# Redesigning a nanobody against IbaG

The target was the acid stress protein IbaG from Gammaproteobacteria.

Target sequence: MLGFASPCSSQLRTIPRLSNAVVSVNGMGMQVELIEQRLLEHFPSSDVKVNGDGSHFDVRVVSAAFLDLRAVKRQQLVYAAVNDWIKDGSLHAINIKALTPDEAQP

Starting nanobody, numbered sequentially rather than by an antibody scheme: QVQLQESGGGLVQAGGSLRLSCAASGSISSPIVMGWYRQAPGKQRELVAAISPRGRTAYANSVKGRFTISRDNAANTVYLQMNSLKPEDTAVYYCNVGGFPGPPYLDHYWGQGTQVTVSS

This is the structural model for those sequences.
Amino acid sequence: MLGFASPCSSQLRTIPRLSNAVVSVNGMGMQVELIEQRLLEHFPSSDVKVNGDGSHFDVRVVSAAFLDLRAVKRQQLVYAAVNDWIKDGSLHAINIKALTPDEAQP
Amino acid sequence: QVQLQESGGGLVQAGGSLRLSCAASGSISSPIVMGWYRQAPGKQRELVAAISPRGRTAYANSVKGRFTISRDNAANTVYLQMNSLKPEDTAVYYCNVGGFPGPPYLDHYWGQGTQVTVSS
Repeated sequence: MLGFASPCSSQLRTIPRLSNAVVSVNGMGMQVELIEQRLLEHFPSSDVKVNGDGSHFDVRVVSAAFLDLRAVKRQQLVYAAVNDWIKDGSLHAINIKALTPDEAQP
Repeated sequence: QVQLQESGGGLVQAGGSLRLSCAASGSISSPIVMGWYRQAPGKQRELVAAISPRGRTAYANSVKGRFTISRDNAANTVYLQMNSLKPEDTAVYYCNVGGFPGPPYLDHYWGQGTQVTVSS
């Protein structure tokens, strides 16, 4: 939650937050879990893995939705899923690996 | 609106075969990815097979060599031929049409699901 008041400093807690404005204080920015959830909403039943440190994120999405799509189009679809966060600055840098299920196999 | 009509599920003995069909009707203006997903009790829904308008396919490793997806673009129908069925294939199978996030005309559409039960 907002951690700006005292005892004036709030402990970092997330409730399965819930939050709306400037969301978590556990880092003044985007969380891996938020990005994962958003991508799963936009690519149902996909394999999504996100790693990052709050400002730079590596995103891997494996989805049949990418069949017959070239890499640029796949990246555009992933960007579209999080574009609102890019526009407002919550998500600064994102590296995207967008693969079909066959491409993701060893 | 897109409407999906699934058929072909049922009870079958291990080693048997089933063929699932899913006809999509309604306001489909462009070819889109179609496929089958499945969900067993207590597990996440997983891809089984998908096919693009040009015929590119993807399969889960667990079904490669046993299942074959195909489509009839003129009928907007996707088929899943399931051979050499195993008890592990028991699940509700869902037809899916779409596959891209974005504007409403690119929405995902899901069938109600058809039960496939493979007895040992």

All structures and binding effects here were predicted by computer, not measured.

## Step 1: A50->Y

The binder's A50, in CDR2, lightly brushed target A64 and L67. With A50->Y in place, the binder was predicted to underperform the parent sequence, still the starting design. No reliable pose emerged, though a tyrosine ring may simply have been too large for the space.

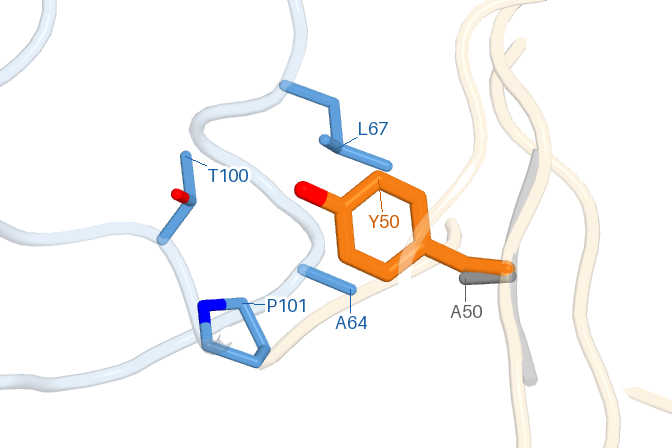
A50->Y overlaid on the earlier pose near A64, L67, T100 and P101, with the old side chain gray, the new one orange and target residues blue. Throughout, dashed lines are the polar contacts of just the one model drawn; a bond that most other predictions lack is treated as absent in the text.

## Step 2: V33->M and H108->T

The binder's V33 (CDR1) grazed target A64 and L67, while its H108 (CDR3) rested on target P44. Once both were substituted, the modelled complex was less stable. The pose was uncertain, so neither the longer methionine nor the smaller threonine could be singled out.

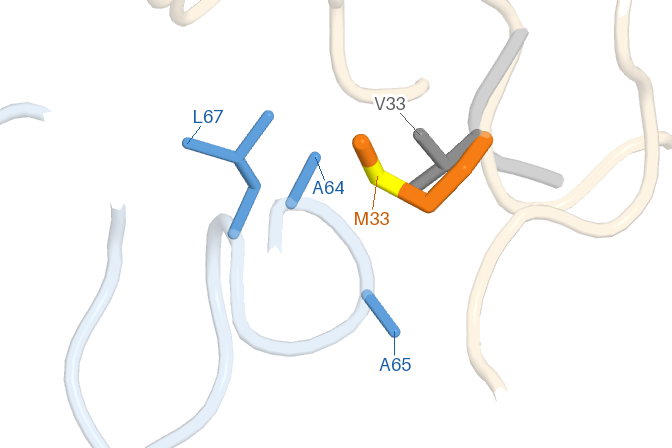
V33->M overlaid on the earlier pose, beside target A64, A65 and L67.

## Step 3: S52->Y, F100->Y, P101->E and H108->T

The binder's S52 hydrogen-bonded to target D68. Its F100 lay against target A65 and L69, its P101 against F43 and its H108 against P44. For this set, predicted binding went down. No dependable pose was found, and disturbing CDR2 and CDR3 contacts together may have been too much.

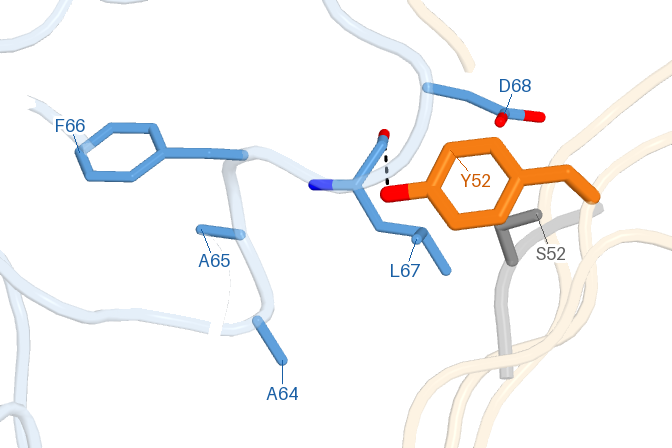
S52->Y with target residues A64 through D68.

## Step 4: I51->Y and A58->W

In CDR2, the binder's I51 only skimmed target L67, while its A58 sat against target L67 and P101. Carrying both aromatics, the binder fell behind the parent sequence in the prediction. Crowding was a plausible cause, but there was no trustworthy pose to confirm it.

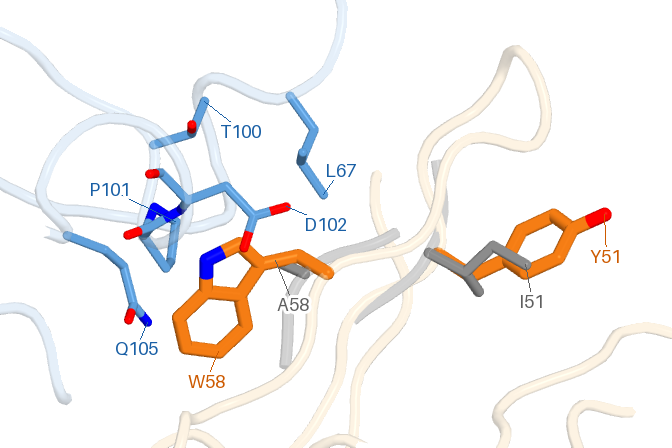
A58->W and I51->Y overlaid on the earlier pose, near target L67, P101 and D102.

## Step 5: A58->M

Here the binder's A58, next to target L67 and P101, changed alone. With methionine, the complex was predicted to be about as stable as before, and the parent sequence was retained.

M58 additionally reached target A64 and D102. Nearby, the binder's S52 and R56 met L67, and its R54 traded packing on D68 for a salt bridge, but its L47 lost target P101. A flexible hydrophobic chain evidently fitted, with gains and losses perhaps cancelling.

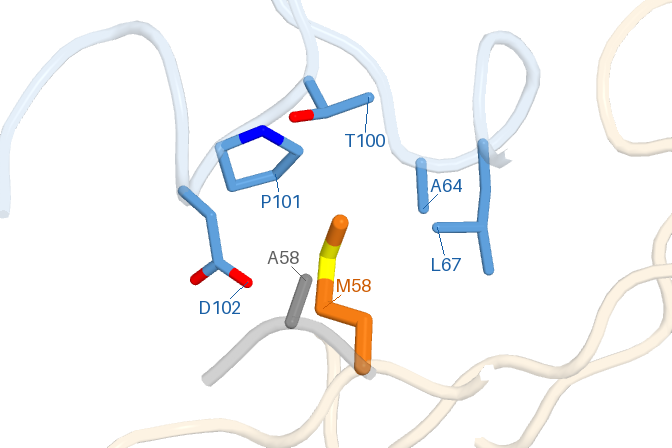
A58->M among target A64, L67, P101 and D102.

## Step 6: A50->S, R56->S, T57->R and F100->V

The binder's R56 formed a salt bridge with target D68, and its F100 covered target A65 and L69. Its A50 and T57 made only glancing contacts, including with L67. After these substitutions, computed binding dropped. Losing the charge pair or the aromatic surface could have mattered, but the pose was too uncertain to tell.

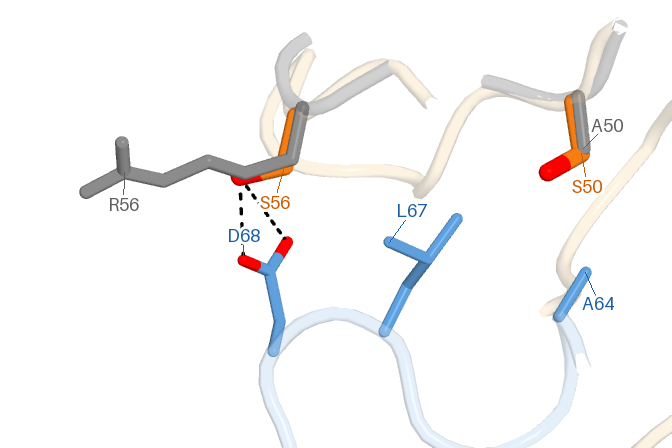
R56->S and A50->S near target A64, L67 and D68.

## Step 7: S52->L, Y59->N, G99->N and P101->L

The binder's S52 bonded to target D68 and its P101 touched target F43. Its Y59 grazed target D102 and Q105, and its G99 had no steady partner. This variant was predicted to underperform the parent sequence, with no reliable pose. Leucine cannot replace serine's side-chain hydrogen bond, which was one possible cause among several.

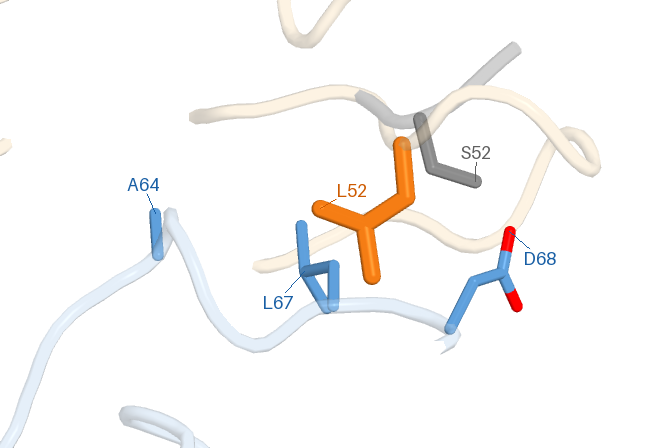
S52->L overlaid on the earlier pose, beside target A64, L67 and D68.

## Step 8: H108->W

The binder's H108 leaned on P44 in a target loop. When it became tryptophan, the modelled complex was more stable, and this variant became the parent sequence.

W108 kept P44, reached target A65 and hydrogen-bonded to the backbone of target H42. Tryptophan probably suited the site because it combines a broad nonpolar face with an NH that can donate to a backbone carbonyl.

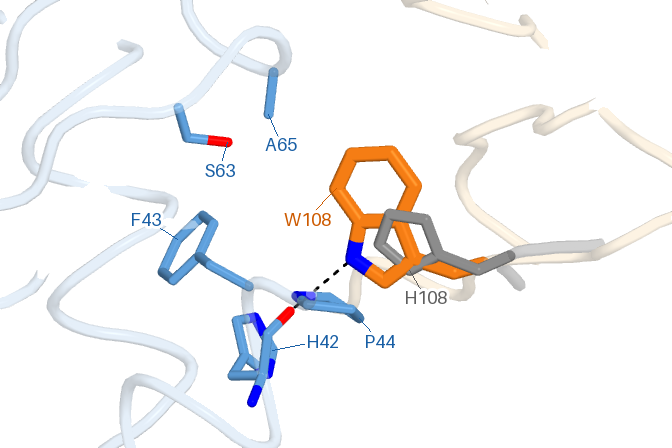
H108->W with target H42, F43, P44 and A65.

## Step 9: R56->K and A58->L

In the current model, the binder's R56 lay against target D68, and its A58 against target L67 and P101. With this pair, predicted binding went up, and both were carried forward.

K56 touched L67 as well as D68, and L58 extended to target A64 and D102, although the binder's R54 slipped off D68. Leucine may have filled this largely nonpolar patch well. Methionine had reached the same residues without a gain, however, so leucine's shape, the lysine or both could have been responsible.

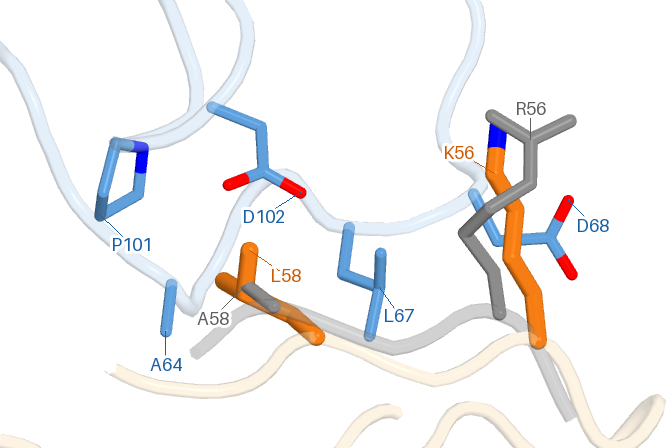
A58->L and R56->K beside target A64, L67, D68, P101 and D102.

## Step 10: G98->I

The binder's G98, in CDR3, had no lasting target contact. With G98->I in place, the binder was predicted to outperform the parent sequence, and it took over that role.

I98 packed against target A65, and the binder's W108 gained F43. Meanwhile its R45 lost a backbone hydrogen bond to target S45, and its W110 left P44. Covering the small helical alanine likely outweighed those losses, and replacing glycine may also have steadied the loop.

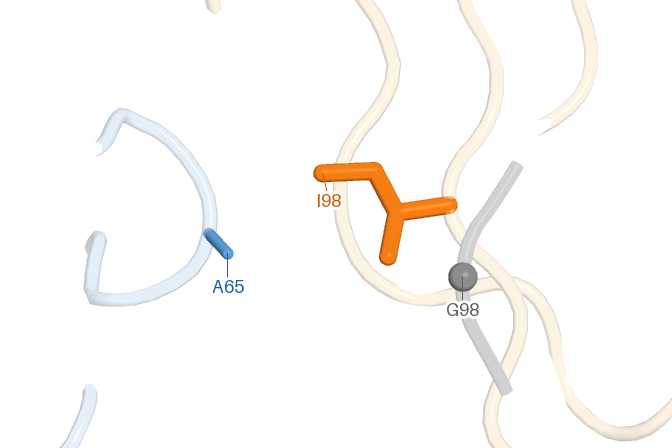
G98->I next to target A65.

## Step 11: I98->L and F100->L

The binder's I98 sat on target A65, while its F100 now only brushed target L69, K73 and L77. With leucine at both positions, the complex was computed to be less stable, so the pair was dropped.

L98 still met A65 and L100 grazed L77, but the binder's W108 lost target F43 and its P104 lost target A80. Isoleucine's branching close to the backbone may have positioned CDR3 better, though that substitution was not isolated.

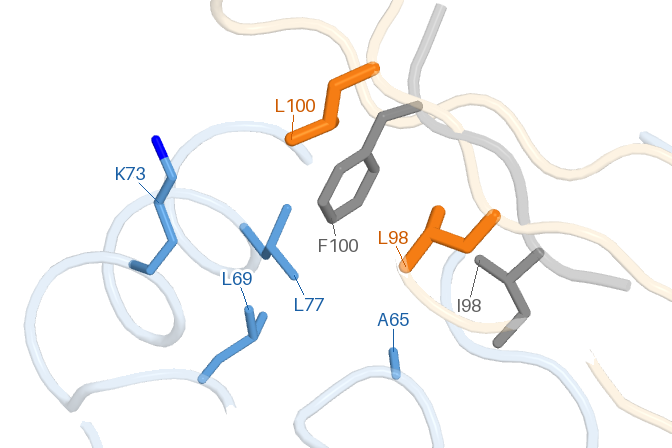
F100->L and I98->L near target A65, L69, K73 and L77.

## Step 12: F100->L and P104->N

The binder's F100, loosely touching target L69, K73 and L77, changed this time alongside its P104, which rested on target A80. Predicted binding rose, and the pair entered the parent sequence.

N104 hydrogen-bonded to target K73 and packed against Q76 and A80, while the backbone of the binder's P103 also bonded to K73. L100 remained peripheral. An amide suits this helix's polar side chains, making asparagine the likelier contributor, although it was not tested alone.

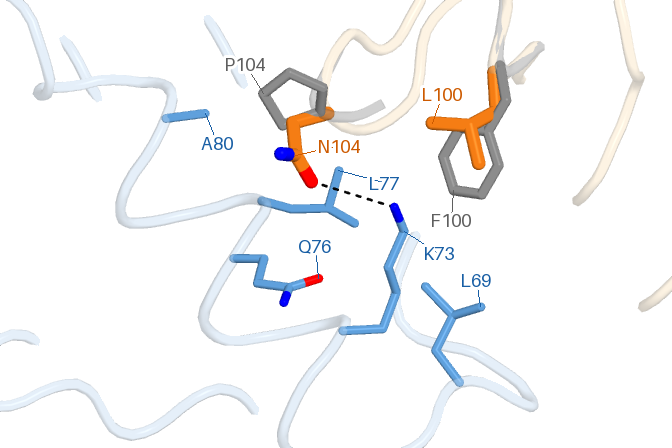
P104->N and F100->L beside target K73, Q76, L77 and A80.

## Step 13: K56->Q and L58->I

The binder's K56 touched target L67 and D68, and its L58 spanned target A64, L67, P101 and D102. With both substituted, the binder roughly matched the parent sequence in the prediction, and neither was kept.

I58 preserved leucine's contacts. Q56 held D68 but lost L67, and the binder's N104 lost Q76. A positive charge at position 56 therefore seemed dispensable.

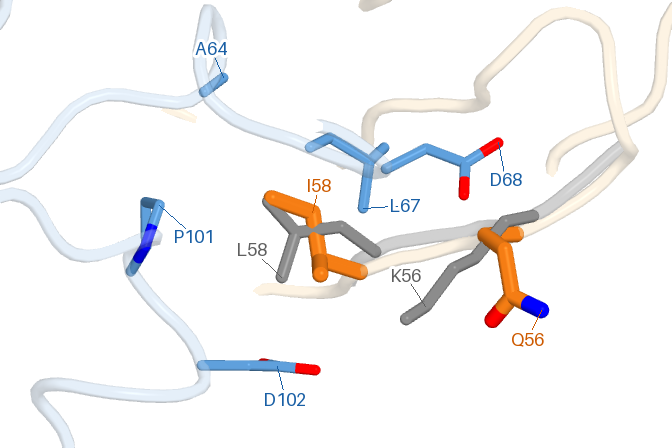
L58->I and K56->Q with target A64, L67, D68, P101 and D102.

## Step 14: L58->D and I98->R

The binder's L58 occupied the patch between target A64, L67, P101 and D102, and its I98 covered target A65. With charges at both positions, the modelled complex was far less stable.

D58 hydrogen-bonded to the backbone of D102, but lost A64 and brought its negative charge close to D102's own. R98 still touched A65. Elsewhere, the binder's V33 lost A65, P103 its bond to K73, and N104 its contact with Q76. Repulsion and the cost of burying charges against nonpolar surface probably both contributed.

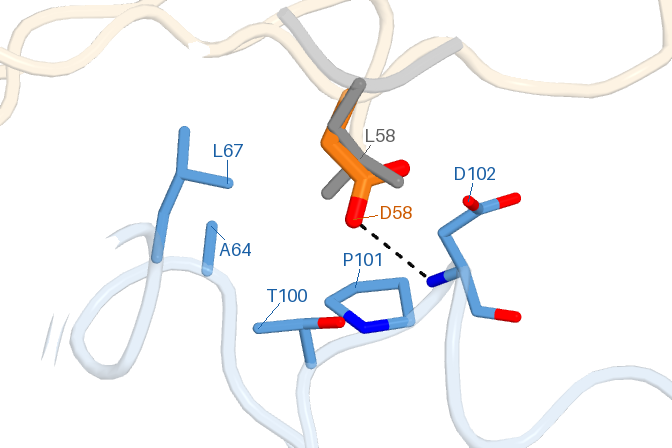
L58->D among target A64, L67, P101 and D102.

## Step 15: P103->G

The binder's P103 hydrogen-bonded to target K73 through its backbone. With glycine, predicted binding stayed about level, and the parent sequence stood.

G103 kept that bond, which presumably needed no proline ring. The binder's N104 gained target L77, while its L58 lost target A64.

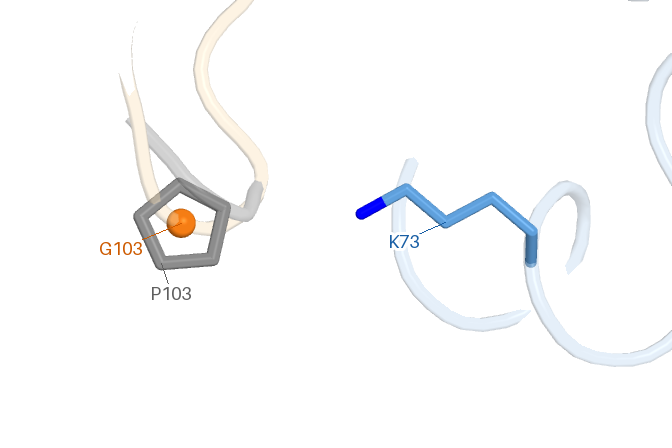
P103->G beside target K73.

## Step 16: V33->G and L58->F

The binder's V33 rested on target A65, and its L58 on target A64, L67, P101 and D102. With these substitutions, the binder was predicted to fall far short of the parent sequence.

The pose shifted. G33 had no steady contact, F58 lost A64, the binder's L47 left target A64 and P101, and its S52 stopped packing on D68. New contacts with target H42, P44 and the D68 backbone did not compensate. The rigid ring may have displaced the binder, though glycine could also have loosened CDR1.

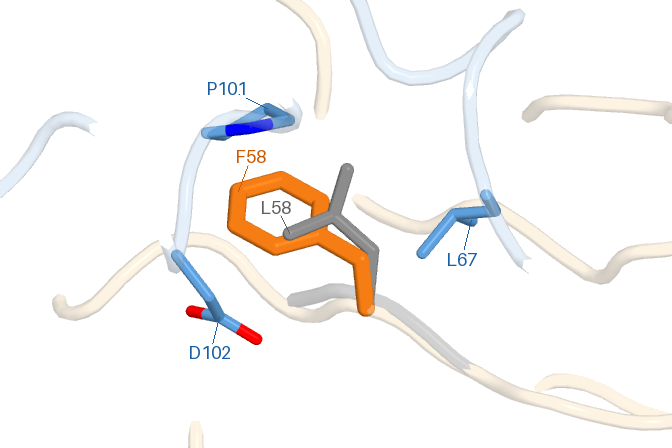
L58->F near target L67, P101 and D102, with the old binder overlaid on the new pose.

## Step 17: M34->E, P101->G, P103->G and Y105->L

The binder's M34 and P101 had no steady target contacts, its P103 bonded to target K73, and its Y105 grazed target L77. With all these changed, the complex was predicted to be more stable, and the set was adopted.

L105 packed against target A80, which G103 merely brushed, having lost the K73 bond. The binder's N104 gained L77, and its R45 hydrogen-bonded to target S45. E34 and G101 remained out of contact. A more flexible CDR3 may have let leucine settle onto the helix, but P103->G alone had been neutral, and the contacts did not explain any role for E34.

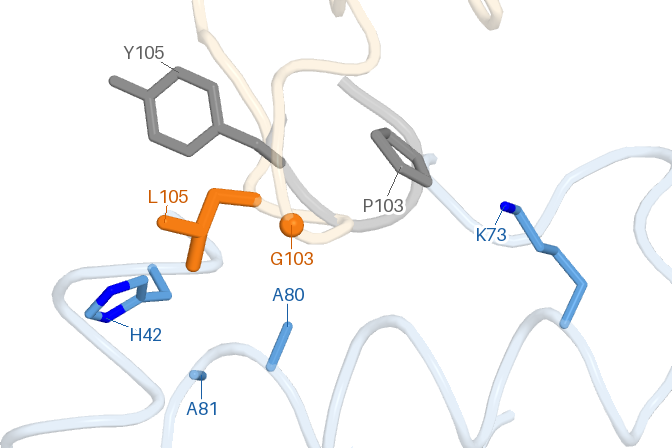
Y105->L and P103->G near target H42, K73, A80 and A81.

## Step 18: L106->G

The binder's L106 bridged target F43 and L77. For L106->G, computed binding went down, so leucine stayed.

G106 had no steady contact, and the binder's N104 lost L77 while its R45 lost the bond to S45. Leucine probably anchored CDR3 between the two hydrophobic target side chains.

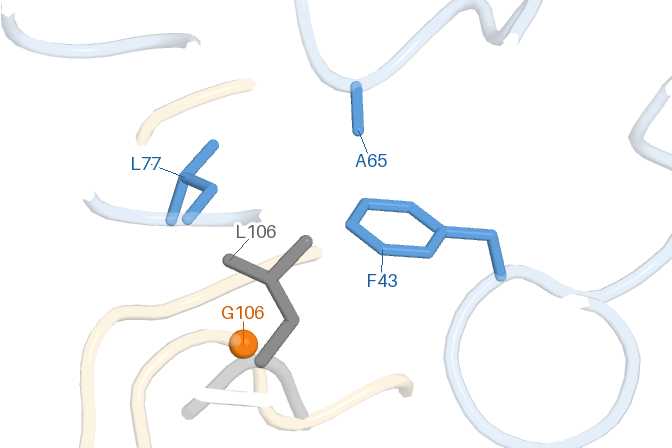
L106->G with target F43, A65 and L77.

## Step 19: V33->S

The binder's V33 lay against target A65. With V33->S in place, the binder was predicted to perform about as well as the parent sequence, which was left unchanged.

S33 only skimmed target A64, so valine's packing apparently added little. This hinted that F58 had been the larger problem in step 16, although serine is not equivalent to glycine.

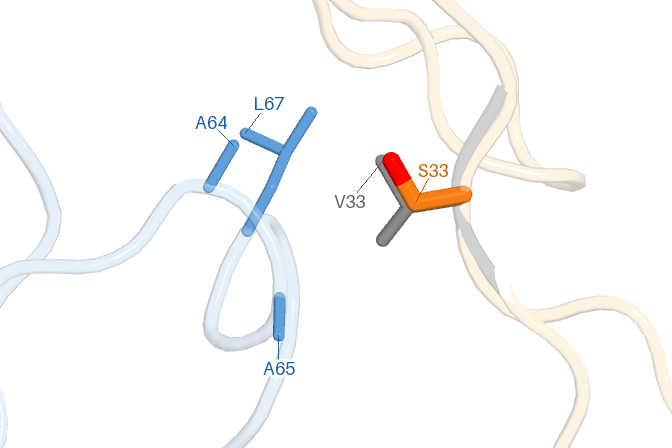
V33->S beside target A64, A65 and L67.

## What IbaG wants from a binder

The best design came from step 17. It was predicted to bind far better than the starting nanobody, with a confidently modelled interface.

Final sequence: QVQLQESGGGLVQAGGSLRLSCAASGSISSPIVEGWYRQAPGKQRELVAAISPRGKTLYANSVKGRFTISRDNAANTVYLQMNSLKPEDTAVYYCNVIGLGGGNLLDWYWGQGTQVTVSS

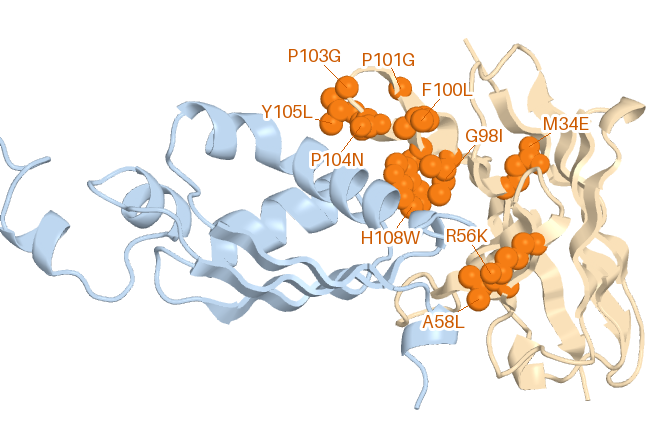
The final complex, with the target pale blue, the binder pale orange and side chains that differ from the start as orange spheres.

The predictions favored hydrophobic CDR3 anchors, each supported by a single substitution. The binder's W108 covered target F43, P44 and A65 and bonded to the H42 backbone, its I98 covered A65, and its L106 joined F43 to L77. With less direct evidence, they also favored a polar N104 facing target K73 and Q76, and L105 against target A80.

In CDR2, they favored a medium-sized aliphatic residue at binder position 58, against target A64, L67, P101 and D102. Target D68 was met by the binder's hydrogen-bonding S52 and by position 56, where lysine or glutamine appeared workable. Binder framework residues completed the interface: Y37 and R45 at target S45, L47 at A64 and P101, N61 at Q105, and K64 in a salt bridge with D102.

The predictions argued against tyrosine at binder position 50 and glycine at 106. Variants with aromatics or aspartate at 58, bulky residues at 52, or leucine or arginine at 98 also fared worse, though always alongside other substitutions.